# Nanobody swaps against an archaeal ArsR family regulator

The target is an ArsR family transcriptional regulator from Archaea.

Target sequence: MSRCSKENLEKIKANILRIIYDESPKAISALEIANIEVRDKEFVLKLLREMEMSNLVKNVTNKFSRKSYWAMTDQTYNKYKELL

Starting nanobody, numbered sequentially along the chain: QVQLVESGGGLVQAGGSLRLSCAASGRTDSLFVVGWFRQAPGKEREIVGAINLDGGATYYADSVRGRVTISRDYAQNTVYLQMNSLKPEDTAVYYCAAAGYSSEGSVLTPEGYDYWGQGTQVTVSS

This is the structural model for those sequences.
Amino acid sequence: MSRCSKENLEKIKANILRIIYDESPKAISALEIANIEVRDKEFVLKLLREMEMSNLVKNVTNKFSRKSYWAMTDQTYNKYKELL
Amino acid sequence: QVQLVESGGGLVQAGGSLRLSCAASGRTDSLFVVGWFRQAPGKEREIVGAINLDGGATYYADSVRGRVTISRDYAQNTVYLQMNSLKPEDTAVYYCAAAGYSSEGSVLTPEGYDYWGQGTQVTVSS
Repeated sequence: MSRCSKENLEKIKANILRIIYDESPKAISALEIANIEVRDKEFVLKLLREMEMSNLVKNVTNKFSRKSYWAMTDQTYNKYKELL
Repeated sequence: QVQLVESGGGLVQAGGSLRLSCAASGRTDSLFVVGWFRQAPGKEREIVGAINLDGGATYYADSVRGRVTISRDYAQNTVYLQMNSLKPEDTAVYYCAAAGYSSEGSVLTPEGYDYWGQGTQVTVSS
């Protein structure tokens, strides 16, 4: 992956994190994030699940839901708020 | 369609090491993540760690952090779980699992994975 592509991915992740922060304390679906970012849902899911592996976000999907729902971890929310 | 086959399990003394392998075949280009899970008798299947197949980022559960490493061999379509400083409480059946891009479940839970291997037994004696 080129250096420009890697920088673009980090910008997209930062935008996703901002979108999730702005919706807090309400969780937001991967589909809604994809619509806001004007990107493919599968691409957004890939990034969200990467961010889950880094403990930035959590999957808070109700077991009866057909859509995934995402929120910041408490630690990330508190850090993000402090840096604003 | 994806098939996963684990190998490398066995009996090992406490403090020892083992390397587990997960060989993937079929439509492996559709996969984005491989996870390692384990299940001790009478317990629920729990995550050990996971690797993102694009870029290689890893996750490790707190119970194994610092003692395990997940790596990938692209030429062999194989993912490894290197386990060091093994303890009797690591005794379990270890499973590899894989998920594609459209899966919506958490990568930290079994529900997030579409394909599963048959498991390999690891037994750590004191």

All structures and binding outcomes here come from computation, and none was measured.

## p.Ala99Glu

The nanobody's Ala99, in CDR3, only grazes the target's Arg49. What does an oppositely charged glutamate do here?

Predicted binding is weaker than for the parent, meaning the best design so far, which remains the starting nanobody. The variant cannot be placed reliably on the target. A nearby arginine does not guarantee a salt bridge, and glutamate may simply lack room.

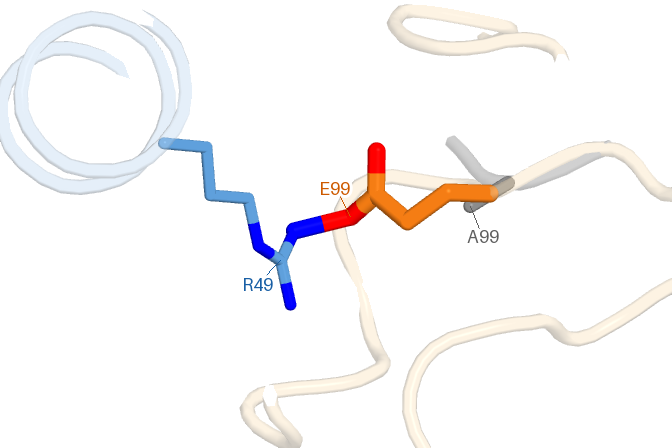
p.Ala99Glu beside Arg49, with the old side chain gray, the new one orange and target residues blue. Dashes in these pictures mark polar contacts in a single prediction; the description keeps to bonds found in a majority of the models.

## p.Val107Tyr

Val107 in CDR3 rests against the target's Arg49 and Glu52, and its backbone hydrogen-bonds to Glu52. How does a tyrosine compare?

Predicted affinity decreases sharply, and no dependable binding arrangement emerges. The ring is probably too bulky for a site that holds valine close against the target's helix.

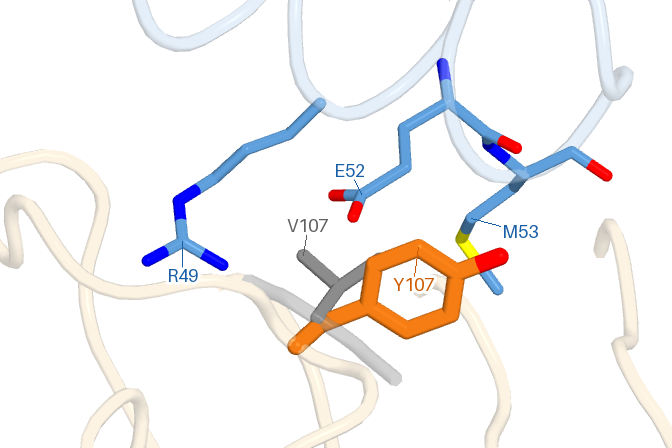
p.Val107Tyr with the target's Arg49, Glu52 and Met53.

## p.Glu104Phe

Glu104 in CDR3 forms a salt bridge with the target's Lys41, touches Leu45, and hydrogen-bonds to Ser68 and, through its backbone, Asn59. What happens with phenylalanine?

The swap is predicted to impair binding severely, leaving the nanobody's position uncertain. A large nonpolar ring likely fits poorly among these mostly polar partners.

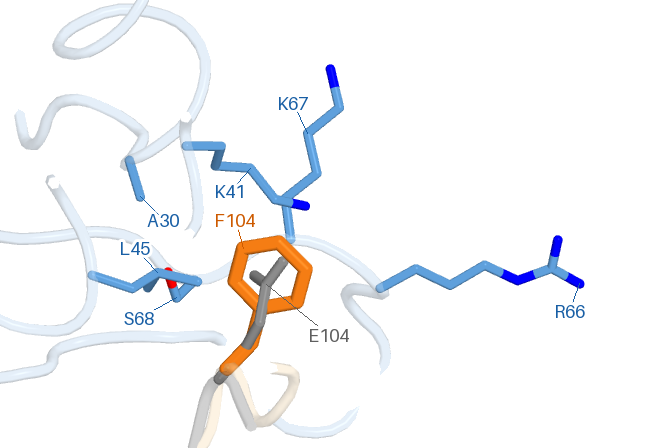
p.Glu104Phe overlaid on the parent's pose, near the target's Lys41, Leu45 and Ser68.

## p.Ser106Pro

Ser106 in CDR3 hydrogen-bonds to the target's Glu52 and lies against Asn59. What would proline change?

Predicted binding is far weaker, with no trustworthy model of the complex. Proline cannot donate a hydrogen bond and restricts the backbone, and either property could upset this turn.

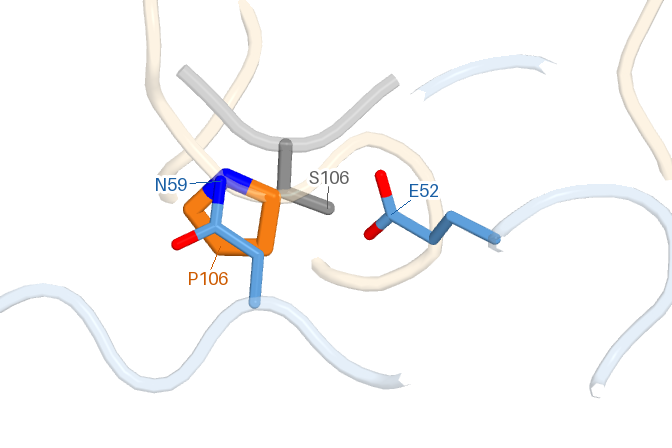
p.Ser106Pro with the target's Glu52 and Asn59.

## p.Asn52Lys

The nanobody's Asn52, in CDR2, hydrogen-bonds to the target's Glu50 and nestles against it and Met53. How does a positively charged lysine fare?

Predicted affinity decreases greatly, and the variant finds no convincing placement. Although the charges are complementary, lysine may be too long for the space asparagine fills.

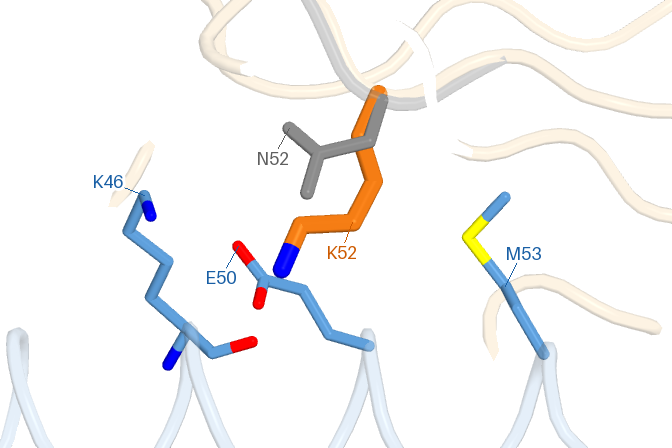
p.Asn52Lys overlaid on the parent's pose, with the target's Lys46, Glu50 and Met53.

## p.Leu108Arg

Leu108 in CDR3 leans on the target's Glu52. What comes of putting arginine next to that acid?

This swap is predicted to impair binding. Arg108 hydrogen-bonds to the backbone of Glu52 without forming a salt bridge, while the nanobody's Phe32 gains contact with the target's Glu50. The new bond apparently does not repay the loss of leucine's packing.

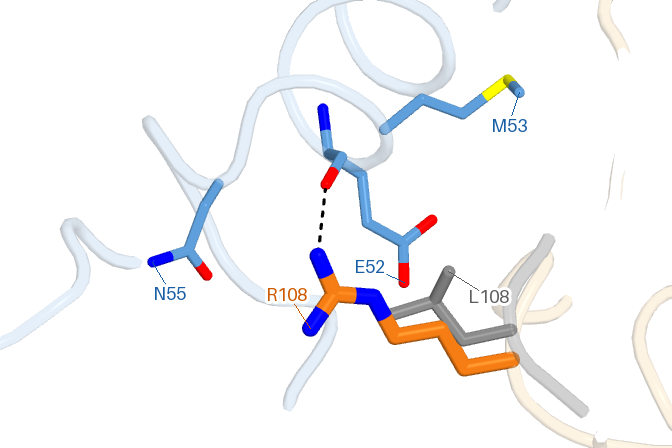
p.Leu108Arg with the target's Glu52, Met53 and Asn55.

## p.Tyr101Phe

Tyr101 in CDR3 lies across the target's Glu42 and Lys46. How much does removing its hydroxyl matter?

Predicted binding is much weaker, and the modelled complex becomes unreliable. The hydroxyl may suit these charged surroundings, but it makes no identified hydrogen bond to the target, so the contacts do not explain so large a loss.

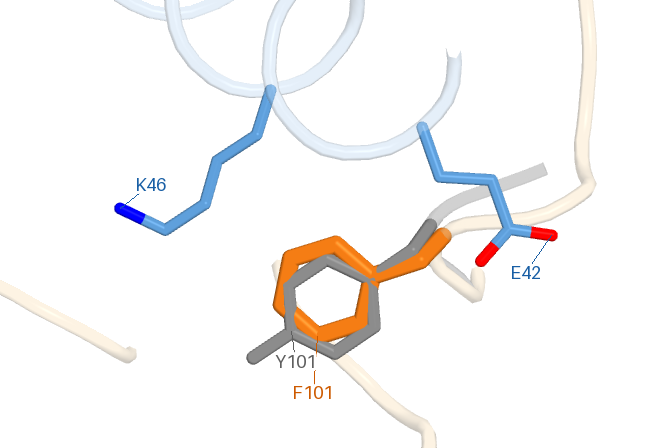
p.Tyr101Phe overlaid on the parent's pose, with the target's Glu42 and Lys46.

## p.Asp54Thr

Asp54 in CDR2 forms a salt bridge with the target's Lys46 but also sits near the like-charged Glu50. Which way does neutral threonine tip the balance?

Predicted affinity decreases. Thr54 hardly reaches Lys46, which suggests that the attraction was worth more than relief from the repulsion.

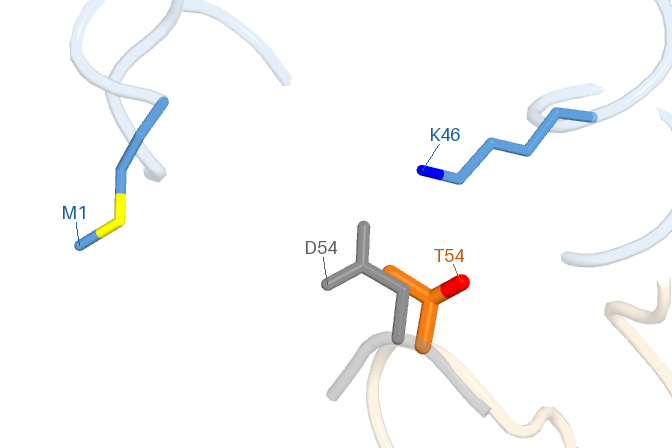
p.Asp54Thr with the target's Lys46 and Met1.

## p.Ala57Val

Ala57 in CDR2 just brushes the target's Met53. What does the larger valine do?

Predicted binding is stronger, and this variant becomes the parent. Val57 settles against Met53, plausibly adding useful nonpolar contact. Elsewhere, the nanobody's Phe32 reaches the target's Glu50, while Tyr101 loses touch with Glu42 and gains a backbone hydrogen bond to Arg49 as Gly112 loses its own.

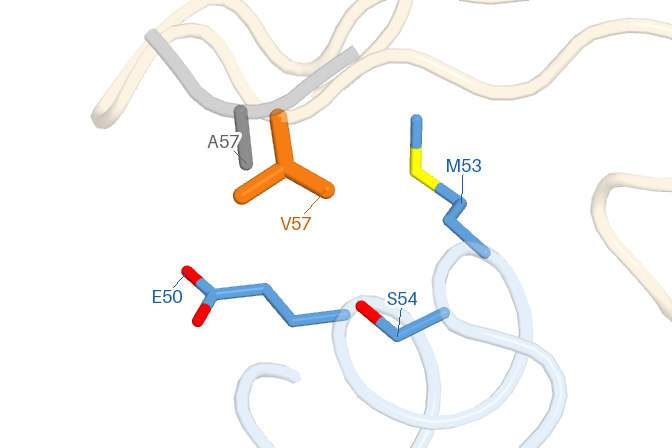
p.Ala57Val with the target's Glu50, Met53 and Ser54.

## p.Glu104Leu

In the new parent, Glu104 still pairs with the target's Lys41 and hydrogen-bonds to Asn59 and Ser68. How does leucine fare here?

Predicted affinity decreases steeply, with no credible docking arrangement. Like phenylalanine, leucine has no side-chain group that can hydrogen-bond, which may be what this site demands.

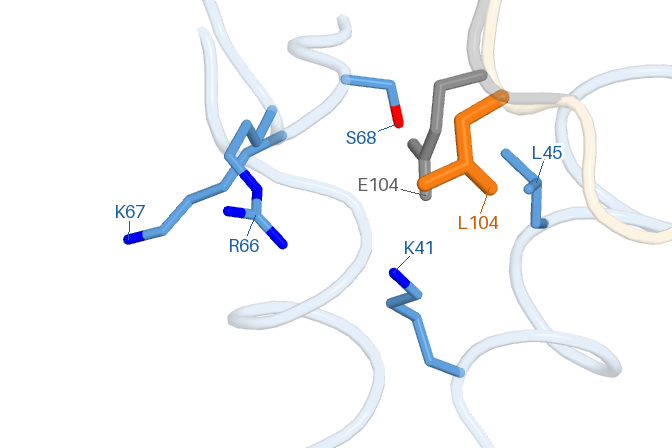
p.Glu104Leu overlaid on the parent's pose, near the target's Lys41, Leu45 and Ser68.

## p.Ser103Gly

Ser103 in CDR3 hydrogen-bonds through its backbone to the target's Arg49. What follows when glycine removes the side chain?

Predicted binding is essentially unchanged, so the parent is kept. Gly103 only skims the target's Leu45 and Arg49, and the nanobody's Val107 loses its packing against Glu52. Neither the serine nor its backbone bond seems essential.

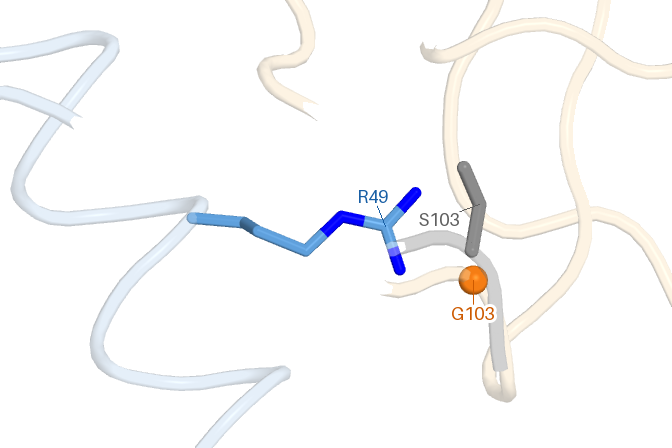
p.Ser103Gly beside the target's Arg49.

## p.Ser106Asn

Ser106 still hydrogen-bonds to the target's Glu52 and touches Asn59. Asparagine can also donate hydrogen bonds, so are the two interchangeable?

The swap is predicted to impair binding heavily, and no reliable complex results. Taken with proline, this suggests that the position needs serine's small size as well as its polarity.

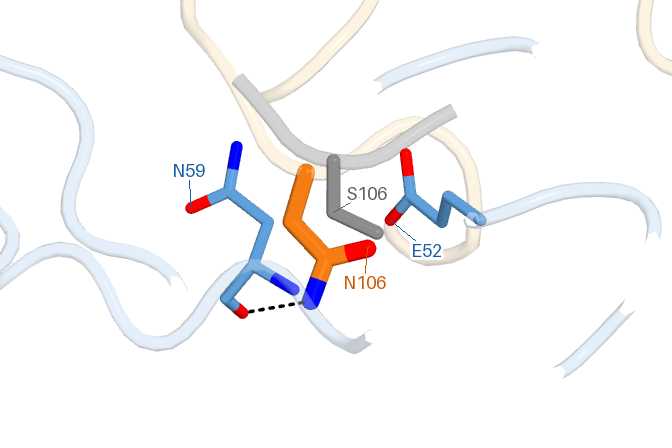
p.Ser106Asn with the target's Glu52 and Asn59.

## p.Ala50Leu

The nanobody's Ala50, in CDR2, makes only glancing contact with the target's Met53. What does extending it to leucine do?

Predicted binding is far weaker, and the nanobody's placement is doubtful. Ala57 had room to grow toward the same methionine, but position 50, at the base of the loop, is probably more crowded.

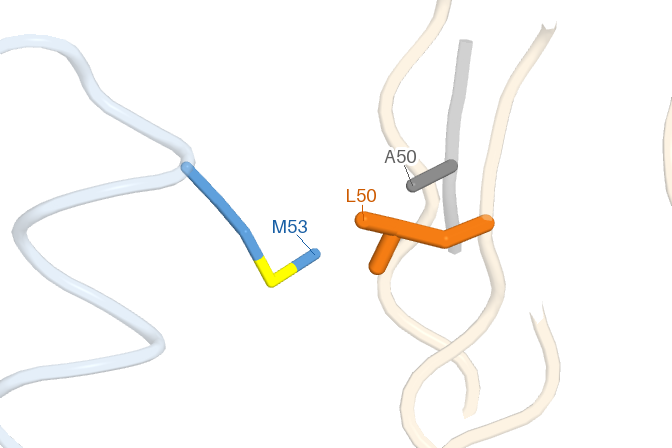
p.Ala50Leu beside the target's Met53.

## p.Phe32Ser

Phe32 in CDR1 presses against the target's Lys46, Arg49 and Glu50. What happens when serine replaces the ring?

Predicted affinity increases, and the swap joins Val57 in the parent. Ser32 hydrogen-bonds to Arg49, and Val57 now touches Glu50. A small polar group likely suits this charged patch better than a ring. The gain comes even though the nanobody's Asn52 loses its hydrogen bond to Glu50 and Asp54 loses its salt bridge, though Asp54 also escapes Glu50's repulsion.

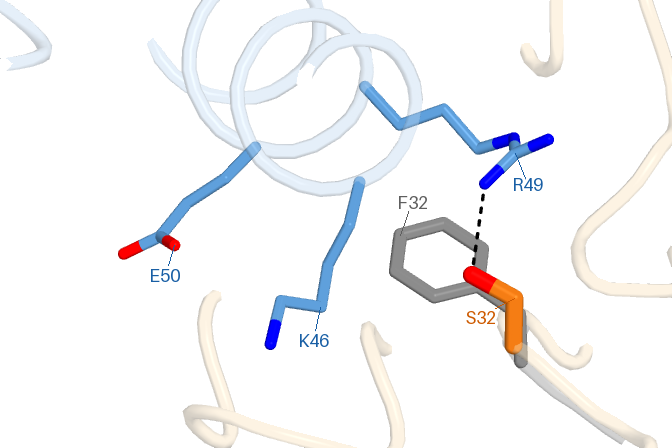
p.Phe32Ser with the target's Lys46, Arg49 and Glu50.

## p.Glu104Thr

Glu104 retains its salt bridge to the target's Lys41 and its hydrogen bonds to Asn59 and Ser68. What does a short, neutral, polar threonine do?

It is predicted to improve binding and is carried forward with Ser32 and Val57. Thr104 gives up the salt bridge but hydrogen-bonds through its backbone to the target's Asn59 and Thr61, bonds to the backbone of Ser65, and fits against Arg66, Lys67 and Ser68.

Elsewhere, Asp54 regains its salt bridge with the target's Lys46, Ser32 touches Lys46 and Val33 meets Arg49, while Tyr101 loses its backbone bond. Charge at position 104 thus appears dispensable. A compact hydrogen-bonding residue can probably tuck into this target loop in a way that phenylalanine and leucine cannot.

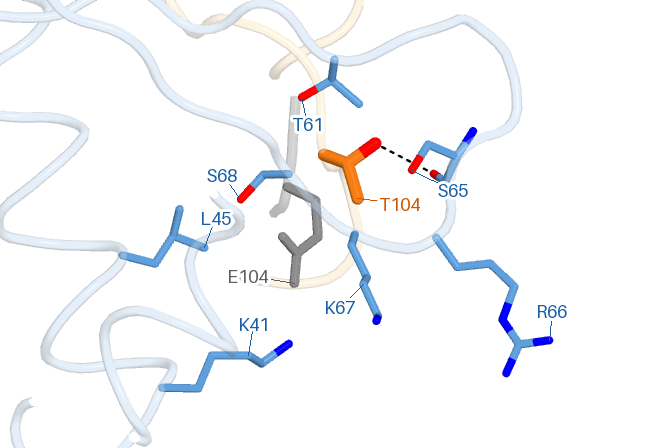
p.Glu104Thr with target residues including Lys41, Thr61, Ser65, Arg66, Lys67 and Ser68.

## p.Tyr101His

In this parent, Tyr101 rests on the target's Glu42 and Lys46. How does histidine's smaller polar ring compare?

Predicted binding is weaker. His101 makes only faint contact with the target's Glu42, Leu45 and Arg49. The nanobody's Val57 regains contact with Met53, but Ser32 and Val33 lose their packing against Lys46 and Arg49, and Val107 loses its backbone bond. Histidine may be too short to span tyrosine's site.

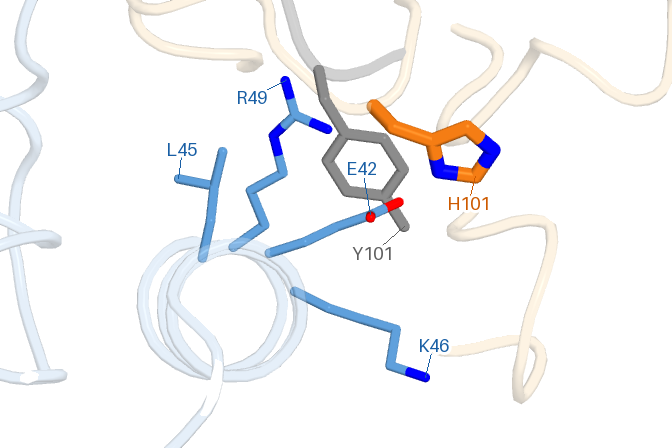
p.Tyr101His with the target's Glu42, Leu45, Lys46 and Arg49.

## p.Tyr101Val

What if valine takes over Tyr101's place against the target's Glu42 and Lys46?

Predicted affinity decreases substantially. Val101 touches Glu42 but not Lys46. Ser32 and Val33 lose the same packing as before, and the target's Met53 gains contact with Val57 but loses it with Val107. Since phenylalanine and valine cost more than histidine, the site may want both reach and a polar group, although phenylalanine was tested in an earlier parent.

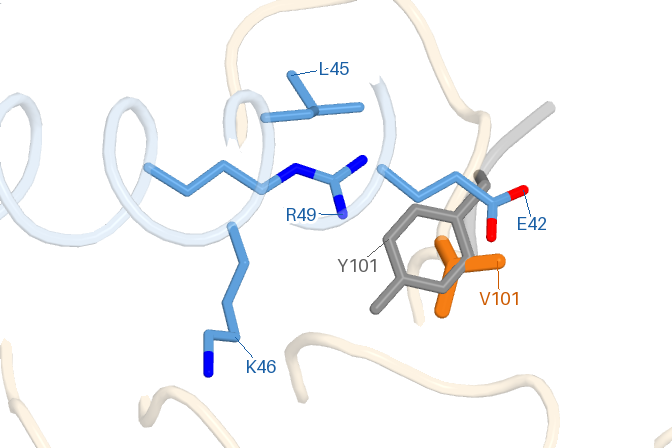
p.Tyr101Val with the target's Glu42, Leu45, Lys46 and Arg49.

## p.Val107Phe

Val107 now sits against the target's Arg49 and Met53, with its backbone bonded to Glu52. What does phenylalanine do here?

It is predicted to impair binding greatly. Phe107 touches Glu52 and Met53 but loses Arg49 and the backbone bond. The nanobody's Ser32, Val33 and Leu108 also lose packing, although Val57 meets Met53 again. As with tyrosine, the ring's bulk probably displaces the loop.

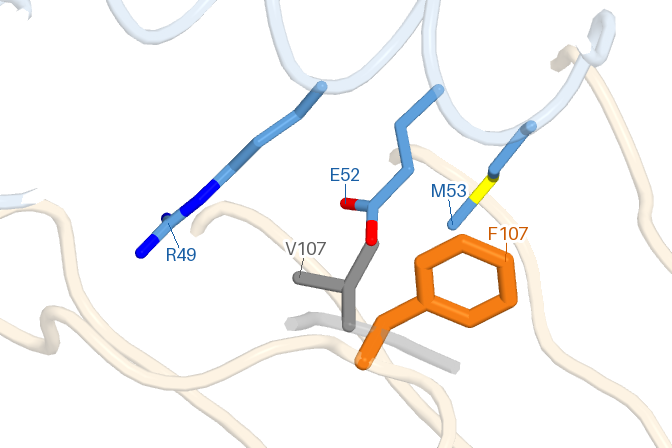
p.Val107Phe with the target's Arg49, Glu52 and Met53.

## What this target wants from a binder

The best design carries p.Phe32Ser, p.Ala57Val and p.Glu104Thr. Its predicted binding is far stronger than the starting nanobody's, and its interface is modelled with confidence.

Final sequence: QVQLVESGGGLVQAGGSLRLSCAASGRTDSLSVVGWFRQAPGKEREIVGAINLDGGVTYYADSVRGRVTISRDYAQNTVYLQMNSLKPEDTAVYYCAAAGYSSTGSVLTPEGYDYWGQGTQVTVSS

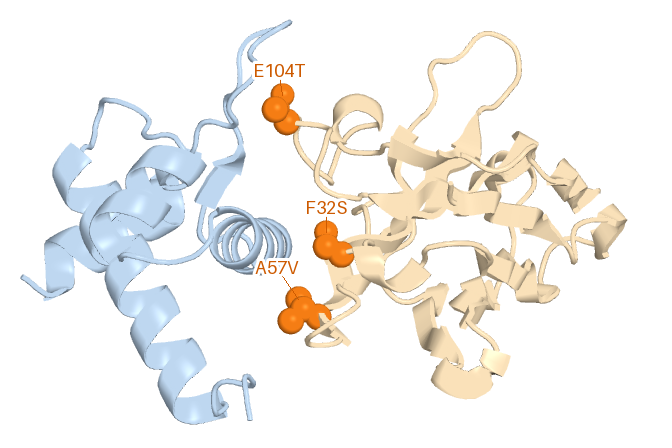
The whole final complex, with the target pale blue, the nanobody pale orange and the side chains that differ from the start as orange spheres.

The modelled interface centers on the target's helix from Glu42 to Met53, with Arg49 as a hub, and extends to Asn59 and the loop through Ser68.

In CDR3, the predictions favor tyrosine at 101 across Glu42 and Lys46, compact polar threonine at 104 against the target loop, and serine at 106 bonding to Glu52. Valine at 107 and leucine at 108 supply close packing, while position 103 tolerates glycine. In CDR1 and CDR2, they favor small polar serine at 32 for Arg49, asparagine at 52 against Glu50 and Met53, acidic aspartate at 54 for Lys46, and modestly sized valine at 57 near Glu50 and Met53. Val33 and Tyr59 also contact the helix but were not varied.

The predictions disfavor rings at 107, large nonpolar residues at 50 and 104, and the replacements tried at 101 and 106. They also disfavor the charges introduced at 52, 99 and 108, despite opposite charges nearby. On this highly charged surface, a side chain's fit appears to matter at least as much as its charge.